Substitutions in a minibinder against a PIN domain-containing protein

The target was a PIN domain-containing protein from the TACK group.

Target sequence: MALRAILDTRFYFSYYSPESRKVADWSRELVHKAVRGELPLASSTVTIAELYATMGRRLGIEAVRMRIASMKASNIGLIPVTEDVASLAGRISLRAPSVPLADALIAATARIHSNGVVVTDDEHFGLIEGIKARWMAKV

Starting binder sequence: SEVKILVYYLLENVSDPEFKIELVDHALDPYEEAVLAGKVNLDKIYEKAVNKFSDGKLKKAAKKATKKGKKHVDKVLAQ

Predicted starting complex, target first:
């Protein structure tokens, strides 16, 4: 089944620590649909690195490892940074130099694997051609 | 350690979507709390996790699954 969206690392921050009941309900519903096989979702393996880098000091390595195991148990795929993803991300960076490399890698993953659909509220994705950012919306 | 082994056992051995949803939504919260606090009182952590299941059938299944998981923890630690 073709992927419906790539979940930006930003999604997991809200899923694990929701800002409101509305965000909690929305993010949990996305994950529930993935568990049921109703919504084919994935993240880039870059997200693994970012989760360790941002949460690892506060939560410890084992807690982050548990969150990654939970994500994988939720039927959310993991897409490696392949040569074609890396090449596209490089071209994205040349055309939008203000976009962080991690965002360019996630965007490239989405352009190749999810028809450009990314679940994020990060405005950097608005600078990238072929990206359809979704946040607090139906995916 | 013991909490980690139990969590990975549960995540790998639960296939029922409703049970898995409850597990990933909030039944893991007590396990994560214990890791953050450096606590290893597994029985108290187990009770808190089971009590987060919303349905009596799911609670019974969670108790059964955790009992099997604790036997698995004992087997791993005995190696």

All structures and outcomes here came from computation, and none was measured in an assay.

The first mutant combined I21D and E32T in binder helix 2, where I21 had rested against target H32, V35 and R36, and E32 had formed a salt bridge with target R67. Predicted affinity fell sharply, and the starting sequence remained the working design. The mutant could not be placed reliably on the target, but putting a charge where a hydrophobic side chain had packed was plausibly costly.

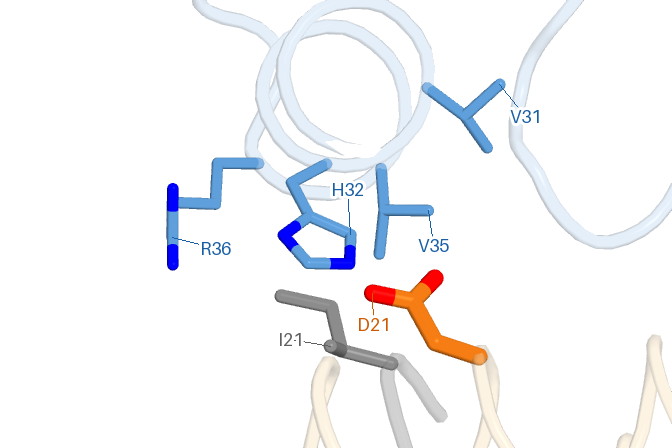
I21D overlaid on the working design's pose near target H32, V35 and R36, with the old side chain gray, the new one orange and target residues blue. In every panel, a dashed line is a polar contact in that particular model; some don't hold up in repeat predictions, and the text doesn't count them.

I21Q changed the same isoleucine, alongside L36I at a leucine that had grazed target R58 and L59. The pair was predicted to be strongly deleterious. No dependable binding arrangement emerged; glutamine, though uncharged, may have been too polar for position 21.

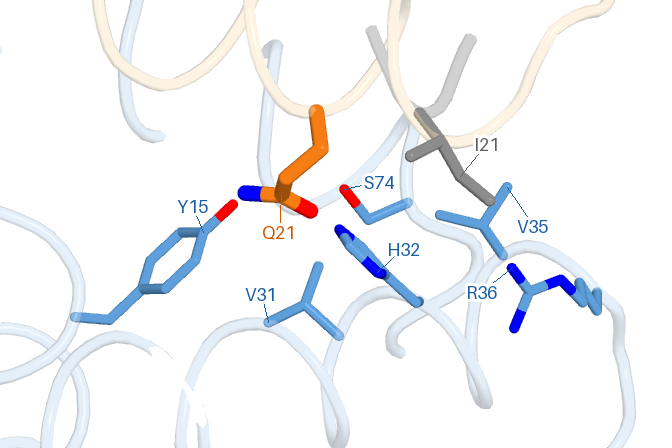
I21Q overlaid on the working design's pose, near target H32, V35 and R36.

K4G replaced a helix 1 lysine that had paired with target E62 while lying near the like-charged R65, and E32D shortened the binder's link to target R67. This mutant scored below the working design. Its contacts were uncertain, so glycine's tendency to loosen helices and aspartate's shorter reach were only possible explanations.

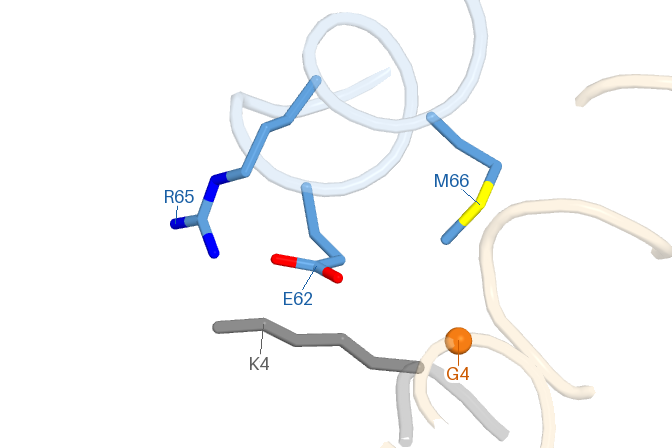
K4G with target E62, R65 and M66.

V3N altered a valine that had brushed target M66, while D25Q altered an aspartate that had packed against and hydrogen-bonded to target H32. Together they were predicted to be very harmful. Without a trustworthy model of the complex, the loss could not be assigned to either site.

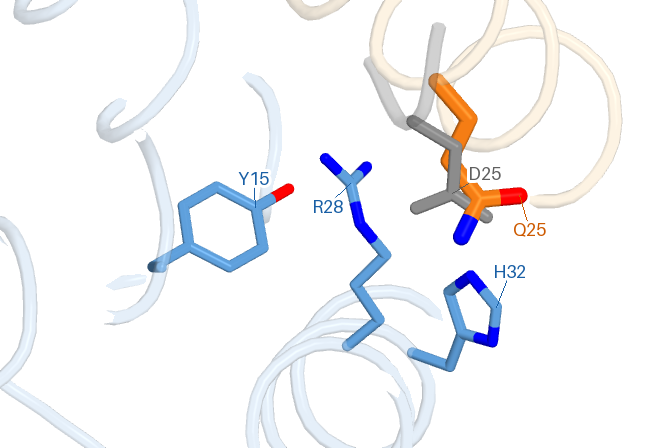
D25Q with target Y15, R28 and H32.

P17Y and K20F put two aromatic rings into helix 2. Binder P17 had lightly touched target V35, and K20 had leaned on that valine and hydrogen-bonded to the backbone of target A73. Predicted affinity dropped steeply. The binder's placement was unresolved, though the rings may have been too bulky, and a phenylalanine side chain cannot donate lysine's hydrogen bond.

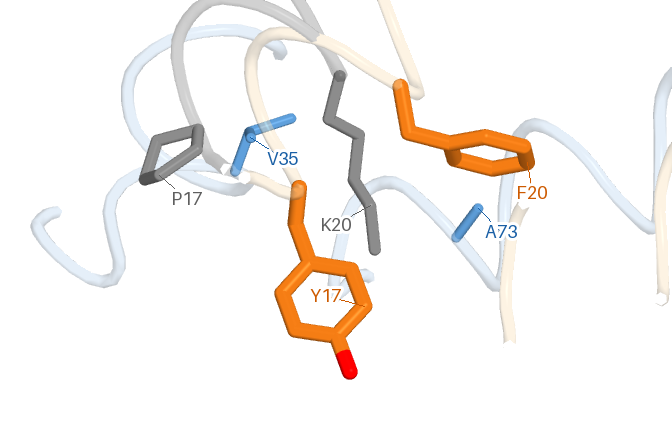
K20F and P17Y overlaid on the working design's pose, near target V35 and A73.

K20Y replaced the same lysine, together with V35F at a binder valine that had only skimmed target A63. The mutant scored far below the working design. Its orientation was also uncertain, and aromatic bulk at either position could have been responsible.

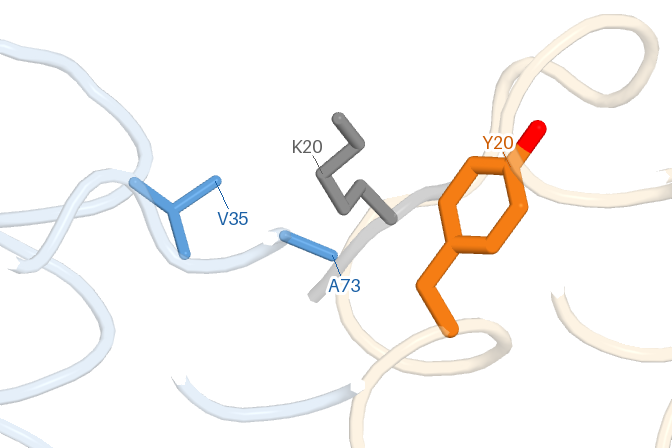
K20Y overlaid on the working design's pose, beside target V35 and A73.

K4E reversed the charge of the lysine near target E62 and R65, and S54E changed a loop serine with no lasting target contact. The pair was predicted to be strongly beneficial, and both substitutions entered the working design. Binder E4 formed a salt bridge with target R65 and packed against M66, while E54 made no steady contact. The binder also shifted: its V3 settled on target M66, its P17 on target V35, and its E18 hydrogen-bonded to target H32. Meanwhile, binder L11 left target S70 and A73, and binder K20 left target V35. Turning repulsion from R65 into attraction was the likeliest cause of the gain, although K4E was never tested alone.

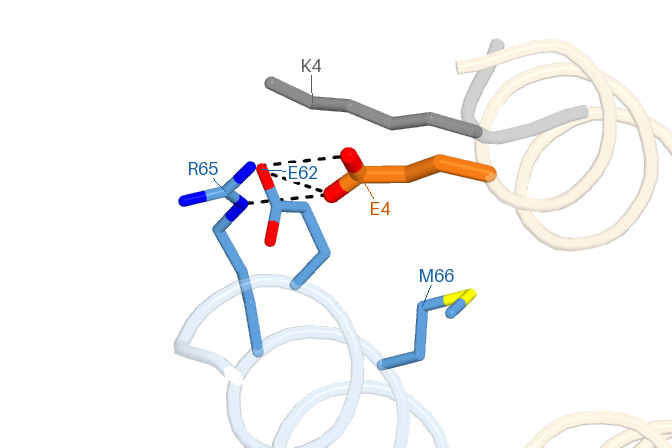
K4E with target E62, R65 and M66.

In this background, P17G removed the proline resting on target V35, and D29N neutralized an aspartate paired with target R67. Predicted affinity fell a long way. No reliable contacts could be read, but glycine may have both given up packing and loosened the start of helix 2.

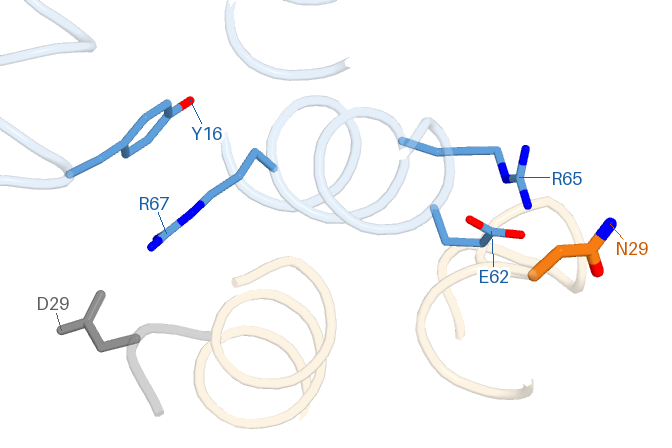
D29N overlaid on the working design's pose, with target Y16, E62, R65 and R67.

D29N, at the aspartate bridging to target R67, was then combined with L36E, at a leucine lying against target L59. This pair was predicted to be neutral and was not kept. Binder N29 hydrogen-bonded to R67, and binder E36 retained the L59 contact while adding a salt bridge to target R58. Unless the two effects cancelled, the charge at position 29 was dispensable, which cast suspicion on P17G in the previous mutant.

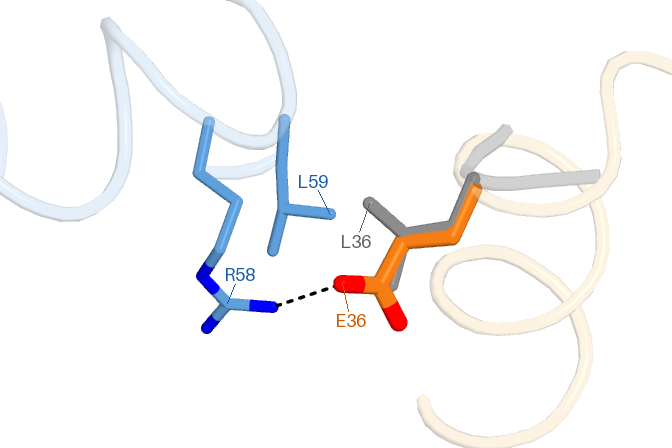
L36E with target R58 and L59.

Y8D replaced a helix 1 tyrosine that had packed against target A69, again with L36E beside target L59. The predicted effect was severely deleterious. Binder E36 made the same contacts as before, but D8 had no stable partner. Binder L28 gained target Y16, while three links disappeared: binder E4's packing on target M66, E18's hydrogen bond to target H32, and D25's salt bridge to target R67. Aspartate, charged and poorly suited to helices, probably unsettled the interface from position 8.

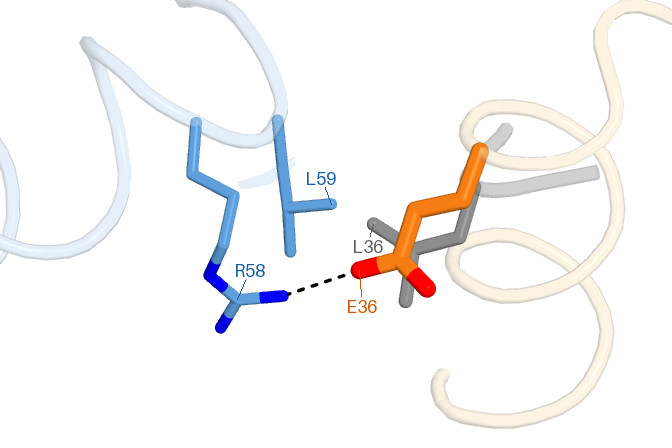
L36E beside target R58 and L59.

I21S accompanied the same L36E substitution, shrinking an isoleucine that by now sat against target A73 and S74. This mutant landed far below the working design. Binder S21 hydrogen-bonded to S74 and binder E36 again reached target R58 and L59, but binder E18 lost its hold on target H32. A hydrogen bond apparently could not replace hydrophobic packing, in keeping with the aspartate and glutamine mutants at position 21.

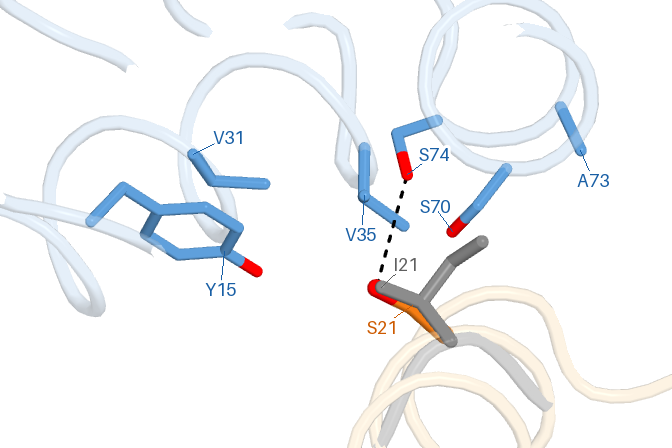
I21S with target V35, S70, A73 and S74.

V3M and Y8Q changed helix 1 residues that had touched target M66 and A69, respectively. They were predicted to be harmless, with no gain, and the working design stood. Binder M3 kept the M66 contact, Q8 had no persistent partner, and E18 stopped packing against target H32. Because the tyrosine's contact could be spared here, the earlier Y8D mutant more likely suffered from the aspartate than from the missing ring.

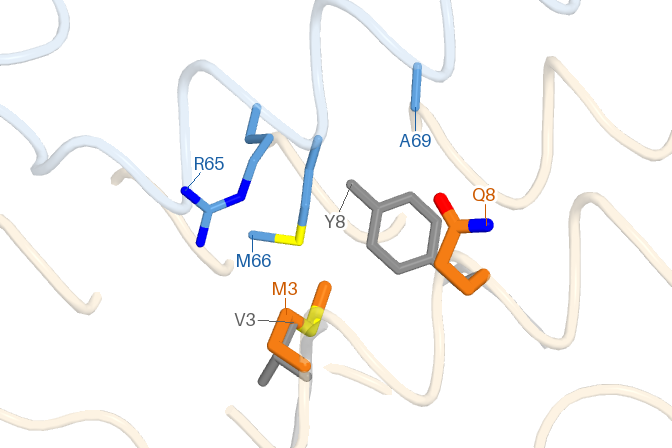
V3M and Y8Q with target R65, M66 and A69.

E4Y replaced the glutamate that had bridged to target R65 and lain against M66, and D29N again altered a partner of target R67. Predicted affinity fell heavily. Binder Y4 packed against target E62 and M66 and hydrogen-bonded to the A63 backbone, while binder N29 lost steady contact. The binder moved, regaining starting contacts from its L11 and K20 to target A73 and from its I21 to target H32, but parting its V3 from target M66 and its E18 from H32. This reversal suggested that the R65 salt bridge had held the more favorable orientation.

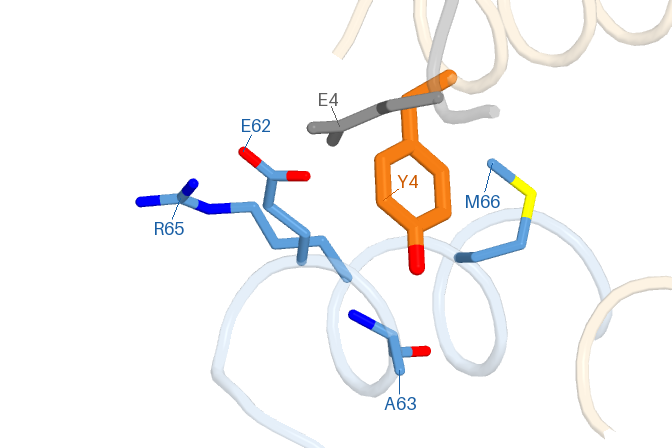
E4Y with target E62, A63, R65 and M66.

D29I and E32Y removed two acids that had paired with target R67, the second also touching target L59. The mutant scored about level with the working design and was set aside. Binder I29 packed against target M66 and R67, and binder Y32 against target E62 and M66, with a hydrogen bond to E62. Binder D25 traded its R67 salt bridge for a backbone hydrogen bond, and binder L28 lost M66 and R67, while binder L11 and H26 gained target S70 and Y15, respectively. New packing and hydrogen bonds seemed to offset the lost charge pairs.

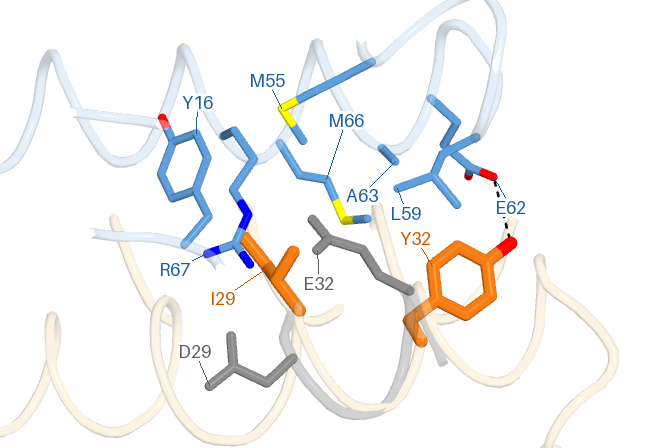
E32Y and D29I with target L59, E62, M66 and R67.

P30A in helix 2 and K52A in helix 3 changed residues that had no regular contact with the target. The pair was predicted to be helpful, and both substitutions joined the working design. Neither alanine engaged the target, although binder I21 added packing against target V35. The contacts explained little; replacing a mid-helix proline may have steadied helix 2, but K52A could also have contributed.

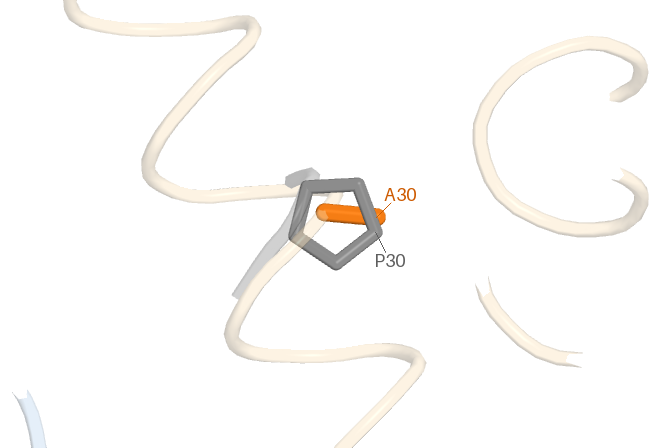
P30A, with no target residue close enough to be drawn.

L36E, at the leucine against target L59, was paired with T66V, at a helix 4 threonine without a steady target partner. Predicted affinity was essentially unchanged, and neither substitution was retained. Binder E36 again bridged to target R58 and touched L59, while binder V66 stayed out of the interface. The salt bridge perhaps only repaid the cost of drawing its charges out of water.

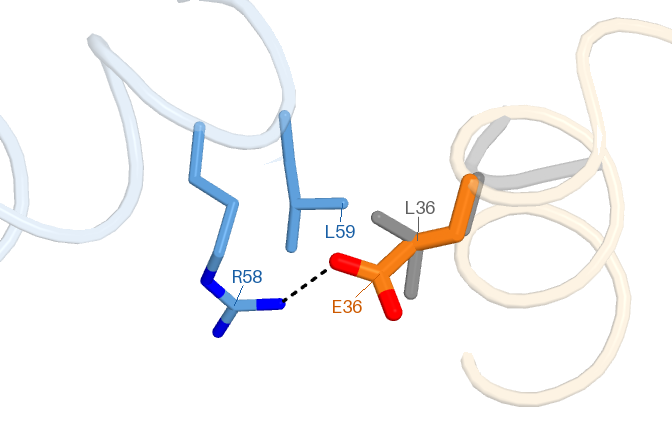
L36E near target R58 and L59.

The best design carried K4E, P30A, K52A and S54E. It scored far above the start, and its interface was predicted with confidence.

Final binder sequence: SEVEILVYYLLENVSDPEFKIELVDHALDAYEEAVLAGKVNLDKIYEKAVNAFEDGKLKKAAKKATKKGKKHVDKVLAQ

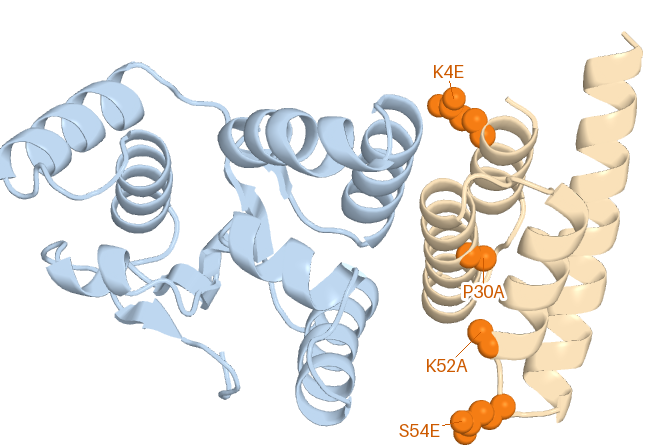
The final complex, with the target pale blue, the binder pale orange and side chains that differ from the start as orange spheres.

Overall, the predictions favored two binder helices that combined hydrophobic packing with acids facing the target's arginines. On helix 1, they favored glutamate at position 4 against target R65, with nonpolar residues at 3 and 7 on target M66 and at 11 on target A69. On helix 2, they favored proline at 17 against target V35 and isoleucine at 21 against target V35, A73 and S74. Binder E18 and E22 paired with target R36 and R28, binder D25, D29 and E32 surrounded target R67, and binder L28, Y31, V35 and L36 covered the patch around target L59 and M66. Alanines at 30 and 52 were favored together, outside the interface.

Binder positions 29, 32 and 36 appeared to accept alternatives that kept contact, and an extra salt bridge to target R58 brought no evident gain. Although every substitution was judged in a pair, the predictions argued against polar residues at 21, glycine at 17, aspartate at 8, aromatic rings at 17 or 20, and giving up the acid at 4.